Editing a nanobody against a bacterial antibiotic biosynthesis monooxygenase

A phenylalanine on a helix, with binder tyrosines resting against it, marks this site on a bacterial antibiotic biosynthesis monooxygenase. Beside it lie an alanine-rich helical face and strands bearing hydrophobic side chains. The binder is a nanobody, a single antibody domain with three variable loops, CDR1 to CDR3. Every structure and outcome here is computed, and none has been measured in a lab.

Target sequence: MIIISACIDTEPGTVEAMTDAITTMMKASEAEEGCYSYVFSIEVGNPTNIRIFERWEDEAALKAHFKTPHMAAFQAAMAEHPPKGMDLKVFDVTGEIPMPDVS

Starting nanobody: EVQLQESGGGLVQAGGSLRLSCAASGSTSSIYLTGWYRQAPGKQREVVAVITSEGITFYVDSVKGRFTISRDNAKNTVYLQMNSLKPEDTAVYYCNVNYPYNFWRSEWGKGTLVTVSS

Co-folded model of the target and the binder:
């Protein structure tokens, strides 16, 4: 199972300008085979920072995601509104575990 | 590093056609997405069409059915065939490339002017 944790640091006004592109990207990605979660969020107290969480069945599902028209459209929108920075981490995880005993 | 050279711009009458070329050189095997963007005087740069390394395409609605993006891997060149041109297509056209997993990193060409007269 693949987890992606990313953030995009944006210029003021970019989040507003990209809302339709982001909404379209999330809806289309959630409909993909092997997509378990695809969420963009605004960081509390830092409204120009977009946090992205994705969960994919496997590498094949993630590779297919990068070949979709909605991914190409989203990256084109990013070129119109270039971010100040982006960090993306990919994790290969074996599964969900119960909350560990923290007492 | 990738360098981009646009060509094929010029003056054309409305209803006419042009073919733009974007030749890429350098480390071209890492390119994920190549696109054509345009900027009319006093306006923001906007997407026209994009093509992935696998051949997946996207077009802005205003050019669908009139413009075709294509690629020649042997020449490392992406083309924009522009048919049924309108005066509102007048702009400087720029080529851009993006990389996988590094979306903020892109390379721009210097642009080629397209003028469509009525």
């Amino acid at each position: 199972m693949i987890i992606i944790s990313a953030c995009i640091d944006t210029e003021p006004g970019t989040v507003e300008a990209m809302t339709d592109a982001i909404t379209t990207m999330m809806k289309a990605s959630e409909a993909e085979e092997g997509c378990y979660s695809y969420v963009f969020s605004i960081e509390v107290g830092n409204p120009t920072n977009i946090r992205i969480f994705e969960r994919w069945e496997d590498e094949a599902a993630l590779k297919a995601h990068f070949k979709t028209p909605h991914m190409a459209a989203f990256q084109a929108a990013m070129a119109e509104h270039p971010p100040k920075g982006m960090d993306l981490k990919v994790f290969d995880v074996t599964g969900e575990i119960p909350m560990p005993d923290v007492s | 590093e990738v360098q981009l050279q646009e060509s094929g711009g010029g003056l054309v009458q409305a209803g006419g056609s042009l073919r733009l070329s974007c030749a890429a050189s350098g480390s071209t095997s890492s390119i994920y997405l190549t696109g054509w963007y345009r900027q009319a005087p006093g306006k923001q740069r906007e997407v026209v069409a994009v093509i992935t390394s696998e051949g997946i395409t996207f077009y802005v609605d205003s050019v669908k059915g009139r413009f075709t993006i294509s690629r020649d891997n042997a020449k490392n060149t992406v083309y924009l065939q522009m048919n049924s041109l309108k005066p509102e297509d007048t702009a400087v056209y720029y080529c851009n490339v993006n990389y996988p997993y590094n979306f903020w990193r892109s390379e721009w060409g210097k642009g080629t002017l397209v003028t469509v007269s009525s």

Residues are numbered sequentially along each chain, not by an antibody scheme. The phenylalanine is target F66, and the tyrosines are binder Y32 and Y101. At the start, CDR1 and CDR2 meet the target between F66 and Q75, CDR3 reaches M78, P83 and M86, and the framework touches A76, A79 and E80. Each round edits the current lead, the best binder design up to that point.

1. What does S106Q, a longer polar side chain in CDR3, do? Result: it is predicted to be harmless, with no real gain. The serine has no lasting contact with the target, whereas glutamine reaches target A79. That added touch makes little difference here, and the starting design remains the current lead.

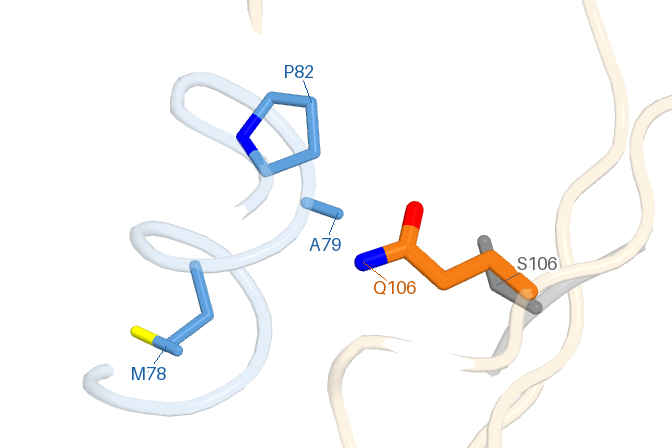
S106Q is shown with the old side chain in gray, the new one in orange, and target M78, A79 and P82 in blue. Only one of the repeated predictions is pictured each time, with dashes for its possible hydrogen bonds; the text counts only contacts that most of the models share.

2. How does V50W, a much larger residue in CDR2, fare? Result: the predicted effect is positive. Valine touches only target A72, while tryptophan covers A72 and A73. Alanines leave a helix surface low and open, which probably suits a broad, flat ring. Elsewhere, binder F58 loses target A73, and binder Y32 shifts its packing from target F66 to K67, adding hydrogen bonds to the backbone of K67 and T68. V50W is carried forward.

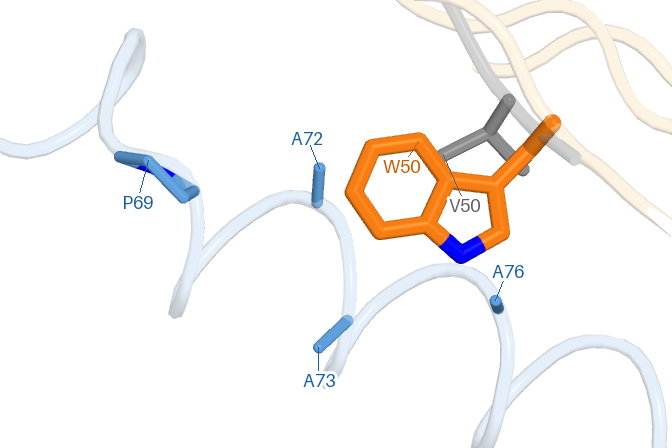
V50W is shown beside target P69, A72, A73 and A76.

3. What comes of adding a hydroxyl in CDR2 with F58Y? Result: the predicted effect is neutral. Neither ring keeps up any contact with the target. A salt bridge between binder E54 and target K67 disappears at no evident cost, and the edit is not kept.

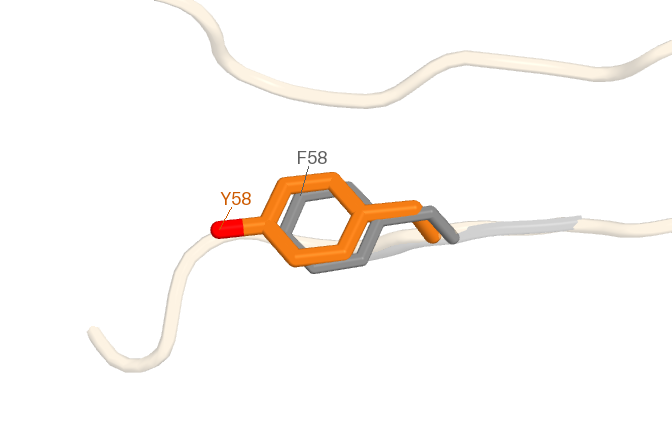
F58Y is shown with no target residue near enough to draw.

4. What happens when L33S puts a small polar residue in CDR1? Result: it is predicted to be very harmful. Leucine lies against target A72 and Q75, but the serine variant cannot be placed on the target with confidence. A likely reason is that serine is too short and polar to supply the nonpolar cover that leucine gives this helix. L33 stays.

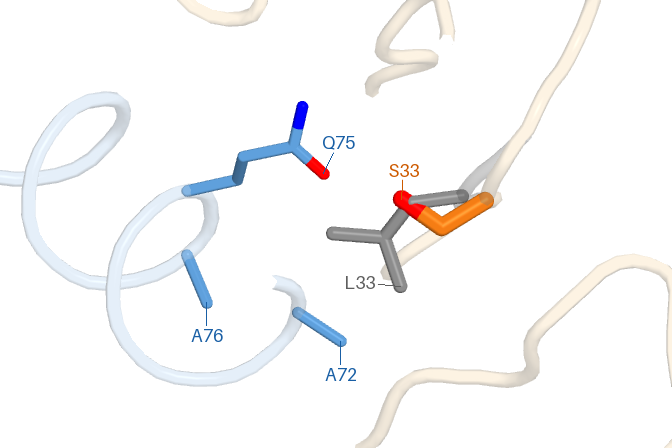
L33S is laid onto the earlier design's pose, with target A72, Q75 and A76.

5. How does the design respond to W104V, a smaller hydrophobic residue in CDR3? Result: the edit is predicted to be helpful. In the current lead, tryptophan touches target M86 and L88, while valine sits against G85 and M86. A compact side chain may fit more easily along this strand. Binder Y32 also moves, giving up target K67 and T68 to lie against F66 and M71 and hydrogen-bond to the backbone of A72. W104V joins V50W in the current lead.

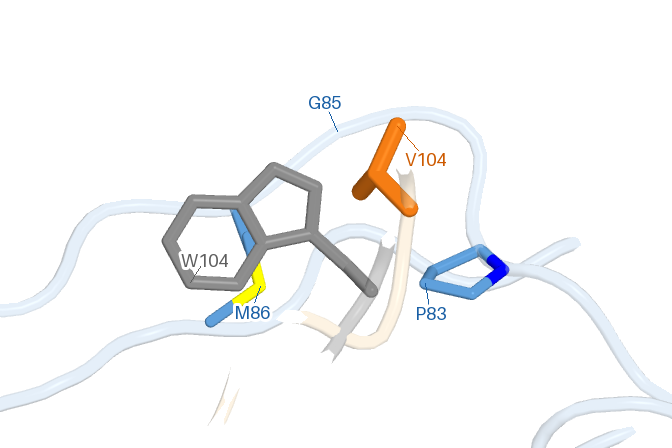
W104V is shown with target P83, G85 and M86, the old binder laid onto the new pose.

6. What does F58Y do now that V104 is in place? Result: the predicted effect is negative. Position 58 again stays clear of the target with either ring. Binder Y37 and W108 gain contact with target E80 and A79, respectively, while binder Y32 loses M71 and binder N98 loses Q75. These indirect shifts do not clearly explain the loss, but the round shows that one edit can fare differently in different backgrounds. F58 stays.

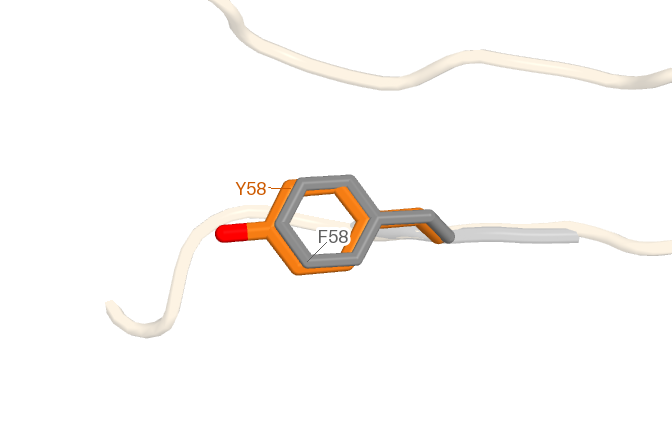
F58Y appears alone, as no target residue is close enough to include.

7. What follows from Y101H, which exchanges one ring for another in CDR3? Result: the predicted effect is strongly negative. Tyrosine nestles among target I4, E54, F66, M71 and L88 and hydrogen-bonds to target Y38, E54 and H65, while its backbone bonds to Q75. The histidine variant has no reliable modelled placement. Its shorter side chain probably cannot both fill this pocket and reach the polar partners, and the edit is dropped.

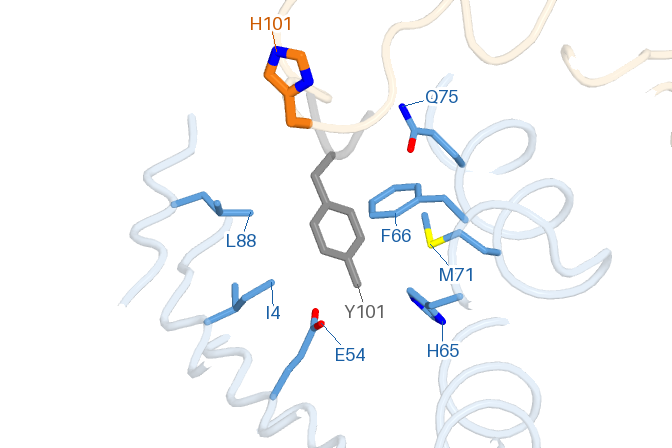
Y101H is laid onto the earlier design's pose, among target I4, E54, H65, F66, M71, Q75 and L88.

8. What about Y32N+T52H, which alters CDR1 and CDR2 together? Result: the pair is predicted to be very harmful. Binder Y32 rests on target F66, M71, A72 and Q75 and hydrogen-bonds to the backbone of F66 and A72, whereas binder T52 only grazes A72. No dependable arrangement of the complex emerges after the edits. Loss of the ring, crowding by histidine or both could be responsible. Neither edit is kept.

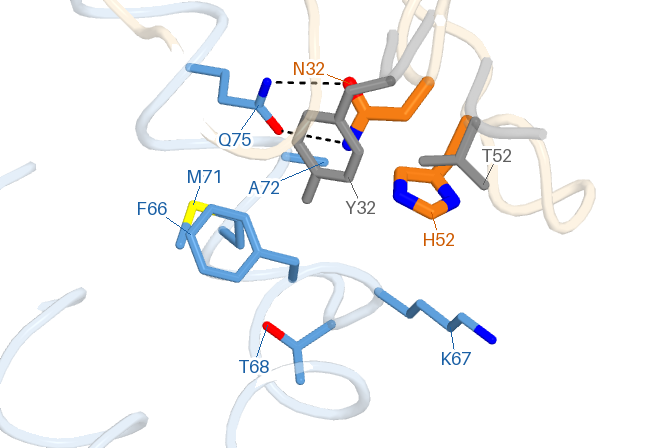
Y32N+T52H is shown with target F66, K67, T68, M71, A72 and Q75.

9. How does F103W, a larger aromatic residue in CDR3, work out? Result: it is predicted to be harmful. Phenylalanine contacts target I8, F74, Q75, M78, P83 and M86. Tryptophan keeps most of these but trades Q75 and P83 for target I52 and M71. Meanwhile, binder Y101 loses its contact with target I4 and its hydrogen bonds to target Y38 and E54. The bigger ring seems to fit at its neighbor's expense, and F103 stays.

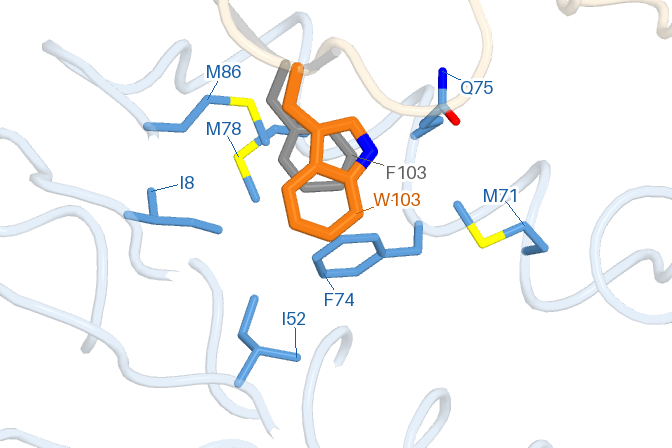
F103W is shown among target I8, I52, M71, F74, Q75, M78 and M86.

10. What happens when N102R+V104F adds a charge and a ring to CDR3? Result: the predicted effect is large and negative. Asparagine only brushes target Q75 and M86, and arginine finds no lasting partner. Phenylalanine keeps valine's contact with target M86 but loses G85. Binder Y32 also loses target M71 and its hydrogen bonds to the backbone of F66 and A72, though it gains K67. Trouble from bulk at 104 would agree with round 5, but the arginine may contribute too. Both edits are discarded.

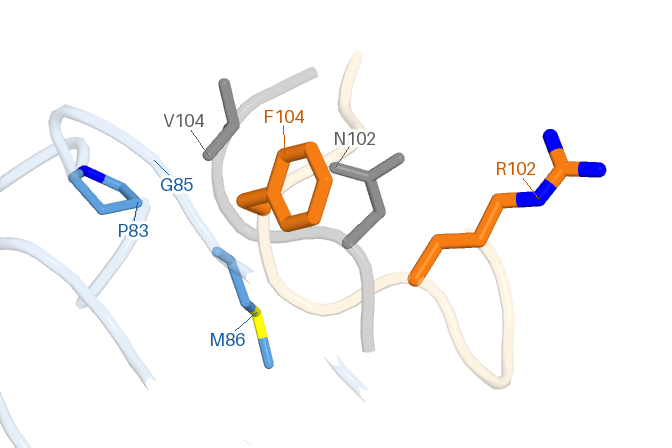
N102R+V104F is shown with target P83, G85 and M86.

11. What does Y32W+I56L do to the design? Result: it is predicted to be very harmful. In the current lead, binder Y32 is hydrogen-bonded to the target backbone at F66 and A72, and binder I56 leans on target P69. The variant's position is too uncertain for its contacts to be read. Tryptophan is bulkier than tyrosine and lacks its hydroxyl, making it a plausible cause, although the leucine cannot be cleared. The current lead is unchanged.

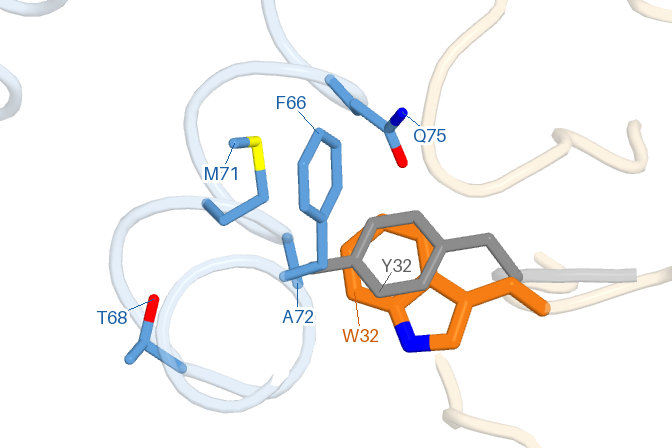
Y32W is shown with target F66, T68, M71, A72 and Q75.

12. How does T57I+S106Q, pairing a CDR2 edit with one in CDR3, fare? Result: the predicted effect is positive. Unlike serine, Q106 touches target A79, and this time it also hydrogen-bonds to that residue's backbone. Position 57 makes no persistent contact before or after, but its neighbor, binder I56, gains target T68. Since S106Q alone is neutral in the starting design, the gain could come from T57I, from glutamine in its new setting or from both. Both edits enter the current lead.

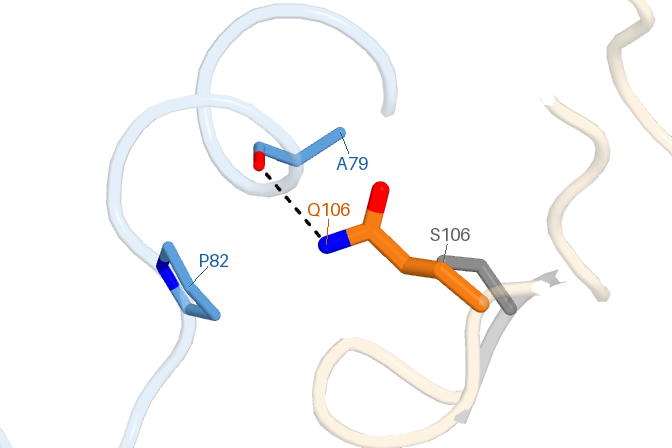
S106Q is shown beside target A79 and P82.

13. What comes of Y32R+V104T, which makes both positions more polar? Result: the predicted effect is strongly negative. Arginine keeps the hydrogen bond to the backbone of target F66, but loses the one to A72 and the tyrosine's packing against F66, A72 and Q75. Threonine, like valine, touches target P83, G85 and M86. The binder framework gains bonds to target A76 and E80, while binder I56, N98 and P100 lose contacts. This pattern points toward position 32 without isolating it, and neither edit is kept.

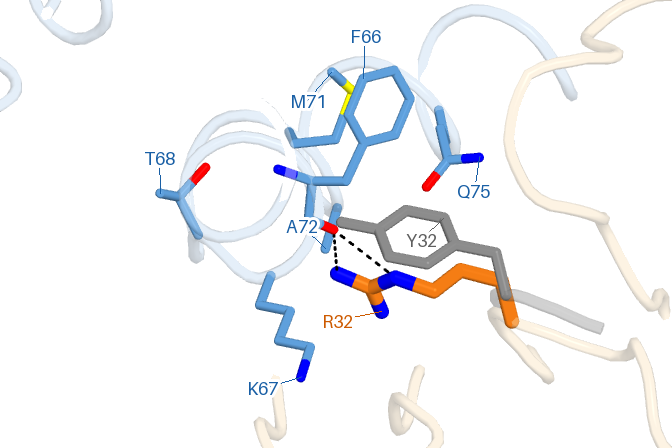
Y32R is shown with target F66, K67, T68, M71, A72 and Q75.

14. What does Y32H do on its own? Result: it is predicted to be very harmful. Histidine holds the hydrogen bond to the backbone of target F66, but gives up the bond to A72 and the packing on F66, A72 and Q75. Binder I56, P100 and Y101 also lose target T68, F66 and I4, respectively, and new framework contacts do not compensate. This single edit suggests that tyrosine's length and ring surface help seat the surrounding loops. Y32 stays.

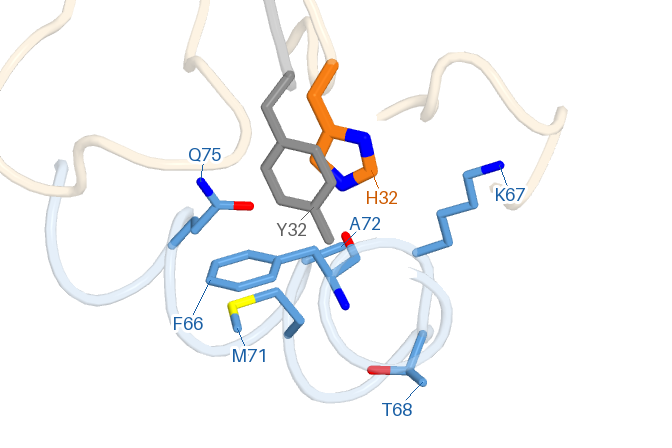
Y32H is shown beside target F66, K67, T68, M71, A72 and Q75.

15. How does a negative charge in CDR3, from N102D, affect the design? Result: the edit is predicted to be harmless but brings no advantage. Aspartate, like asparagine, only skims target Q75 and M86. The two are similar in size, and the position is probably peripheral enough to tolerate the charge. The current lead keeps N102.

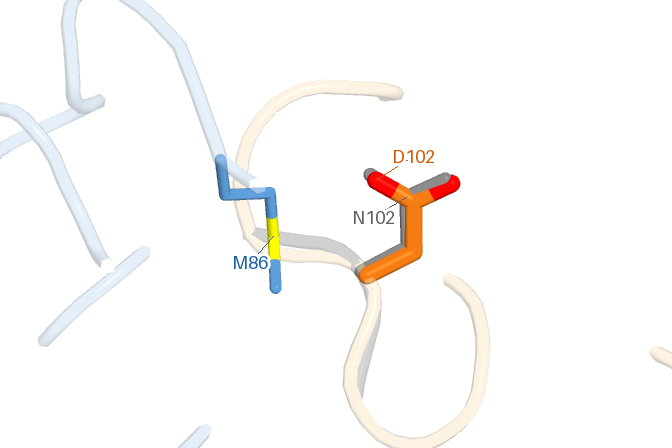
N102D is shown near target M86.

16. What happens when I56V trims a carbon from CDR2? Result: essentially no change is predicted. Isoleucine touches target K67, T68 and P69, while valine touches only P69. The extra reach therefore appears to add little. The current lead keeps I56.

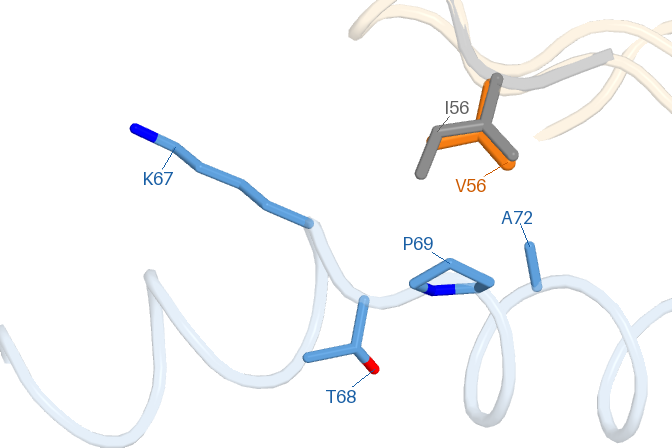
I56V is shown with target K67, T68, P69 and A72.

17. What does P100M, a flexible side chain in place of a CDR3 proline, bring? Result: the predicted effect is negative. Proline lies against target F66, and methionine reaches both F66 and M71. Binder I56 gains target A72, but binder Y32 no longer packs against F66. Methionine may compete with that tyrosine for space, or the loop may need proline's stiffness. Added contacts do not guarantee a better design, and P100 stays.

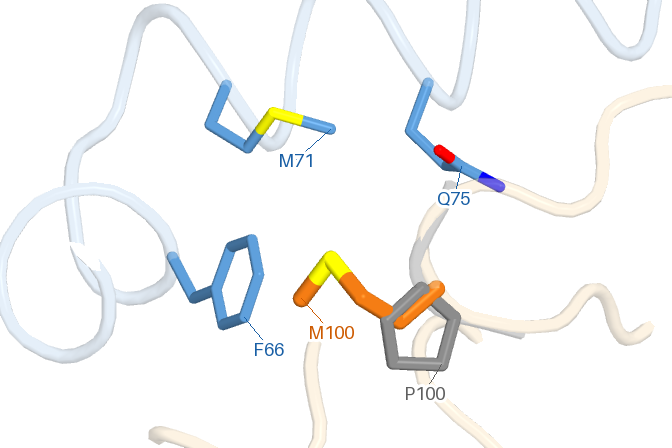
P100M is shown beside target F66, M71 and Q75.

18. How does E54P+Y101I, in the binder's CDR2 and CDR3, turn out? Result: the pair is predicted to be very harmful. Proline touches target K67 as the glutamate does. Isoleucine, however, retains only target L88 from the tyrosine's pocket and makes none of its hydrogen bonds. Binder Q106 also loses its bond to the backbone of target A79. Together with round 7, this suggests that losing Y101 is the main problem, though the proline's share is unknown. Both edits are dropped.

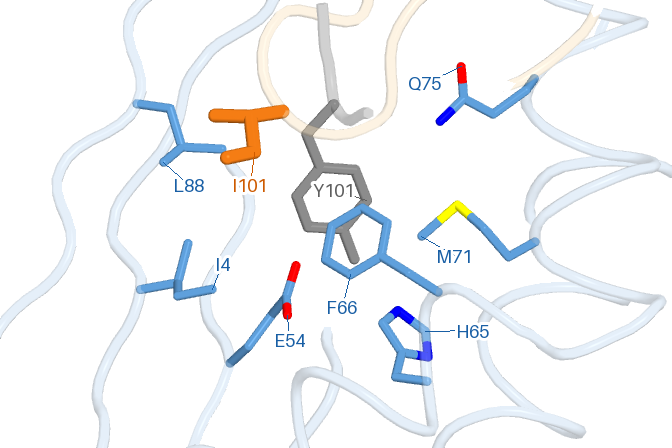
Y101I is shown among target I4, E54, H65, F66, M71, Q75 and L88.

The best design overall is the one from round 12, carrying V50W+T57I+W104V+S106Q. Its predicted improvement over the start is large, and confidence in its modelled interface is moderate.

Final nanobody: EVQLQESGGGLVQAGGSLRLSCAASGSTSSIYLTGWYRQAPGKQREVVAWITSEGIIFYVDSVKGRFTISRDNAKNTVYLQMNSLKPEDTAVYYCNVNYPYNFVRQEWGKGTLVTVSS

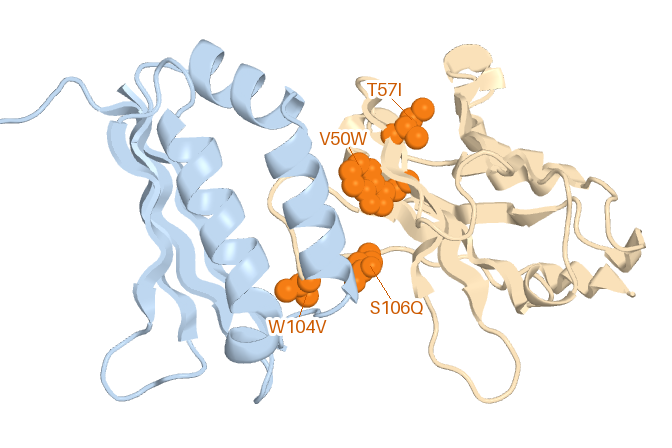
The whole final complex is shown with the target in pale blue, the binder in pale orange and the side chains that differ from the start as orange spheres.

For this target, the predictions favor a binder with tyrosines at 32 and 101, both against target F66. Binder Y32 combines ring packing with hydrogen bonds to the target backbone, while binder Y101 fills a partly hydrophobic pocket and bonds to target Y38, E54 and H65. Every variant that replaces either one fares far worse, including the single histidine edits.

Along the target's A72, A73 and A76, the predictions favor nonpolar cover from binder L33 and W50. In CDR3, they prefer proline to methionine at 100, phenylalanine to tryptophan at 103, and a compact valine at 104 against target G85 and M86. Binder I57 and Q106 are favored as a pair, with the glutamine reaching the backbone of target A79. Valine at 56 and aspartate at 102 appear tolerated.

The predictions argue against a small polar residue at binder position 33, against tyrosine at 58 once V104 is present, and against extra bulk at 103 or 104. Above all, they favor leaving Y32 and Y101 in place, with their packing and hydrogen bonds intact.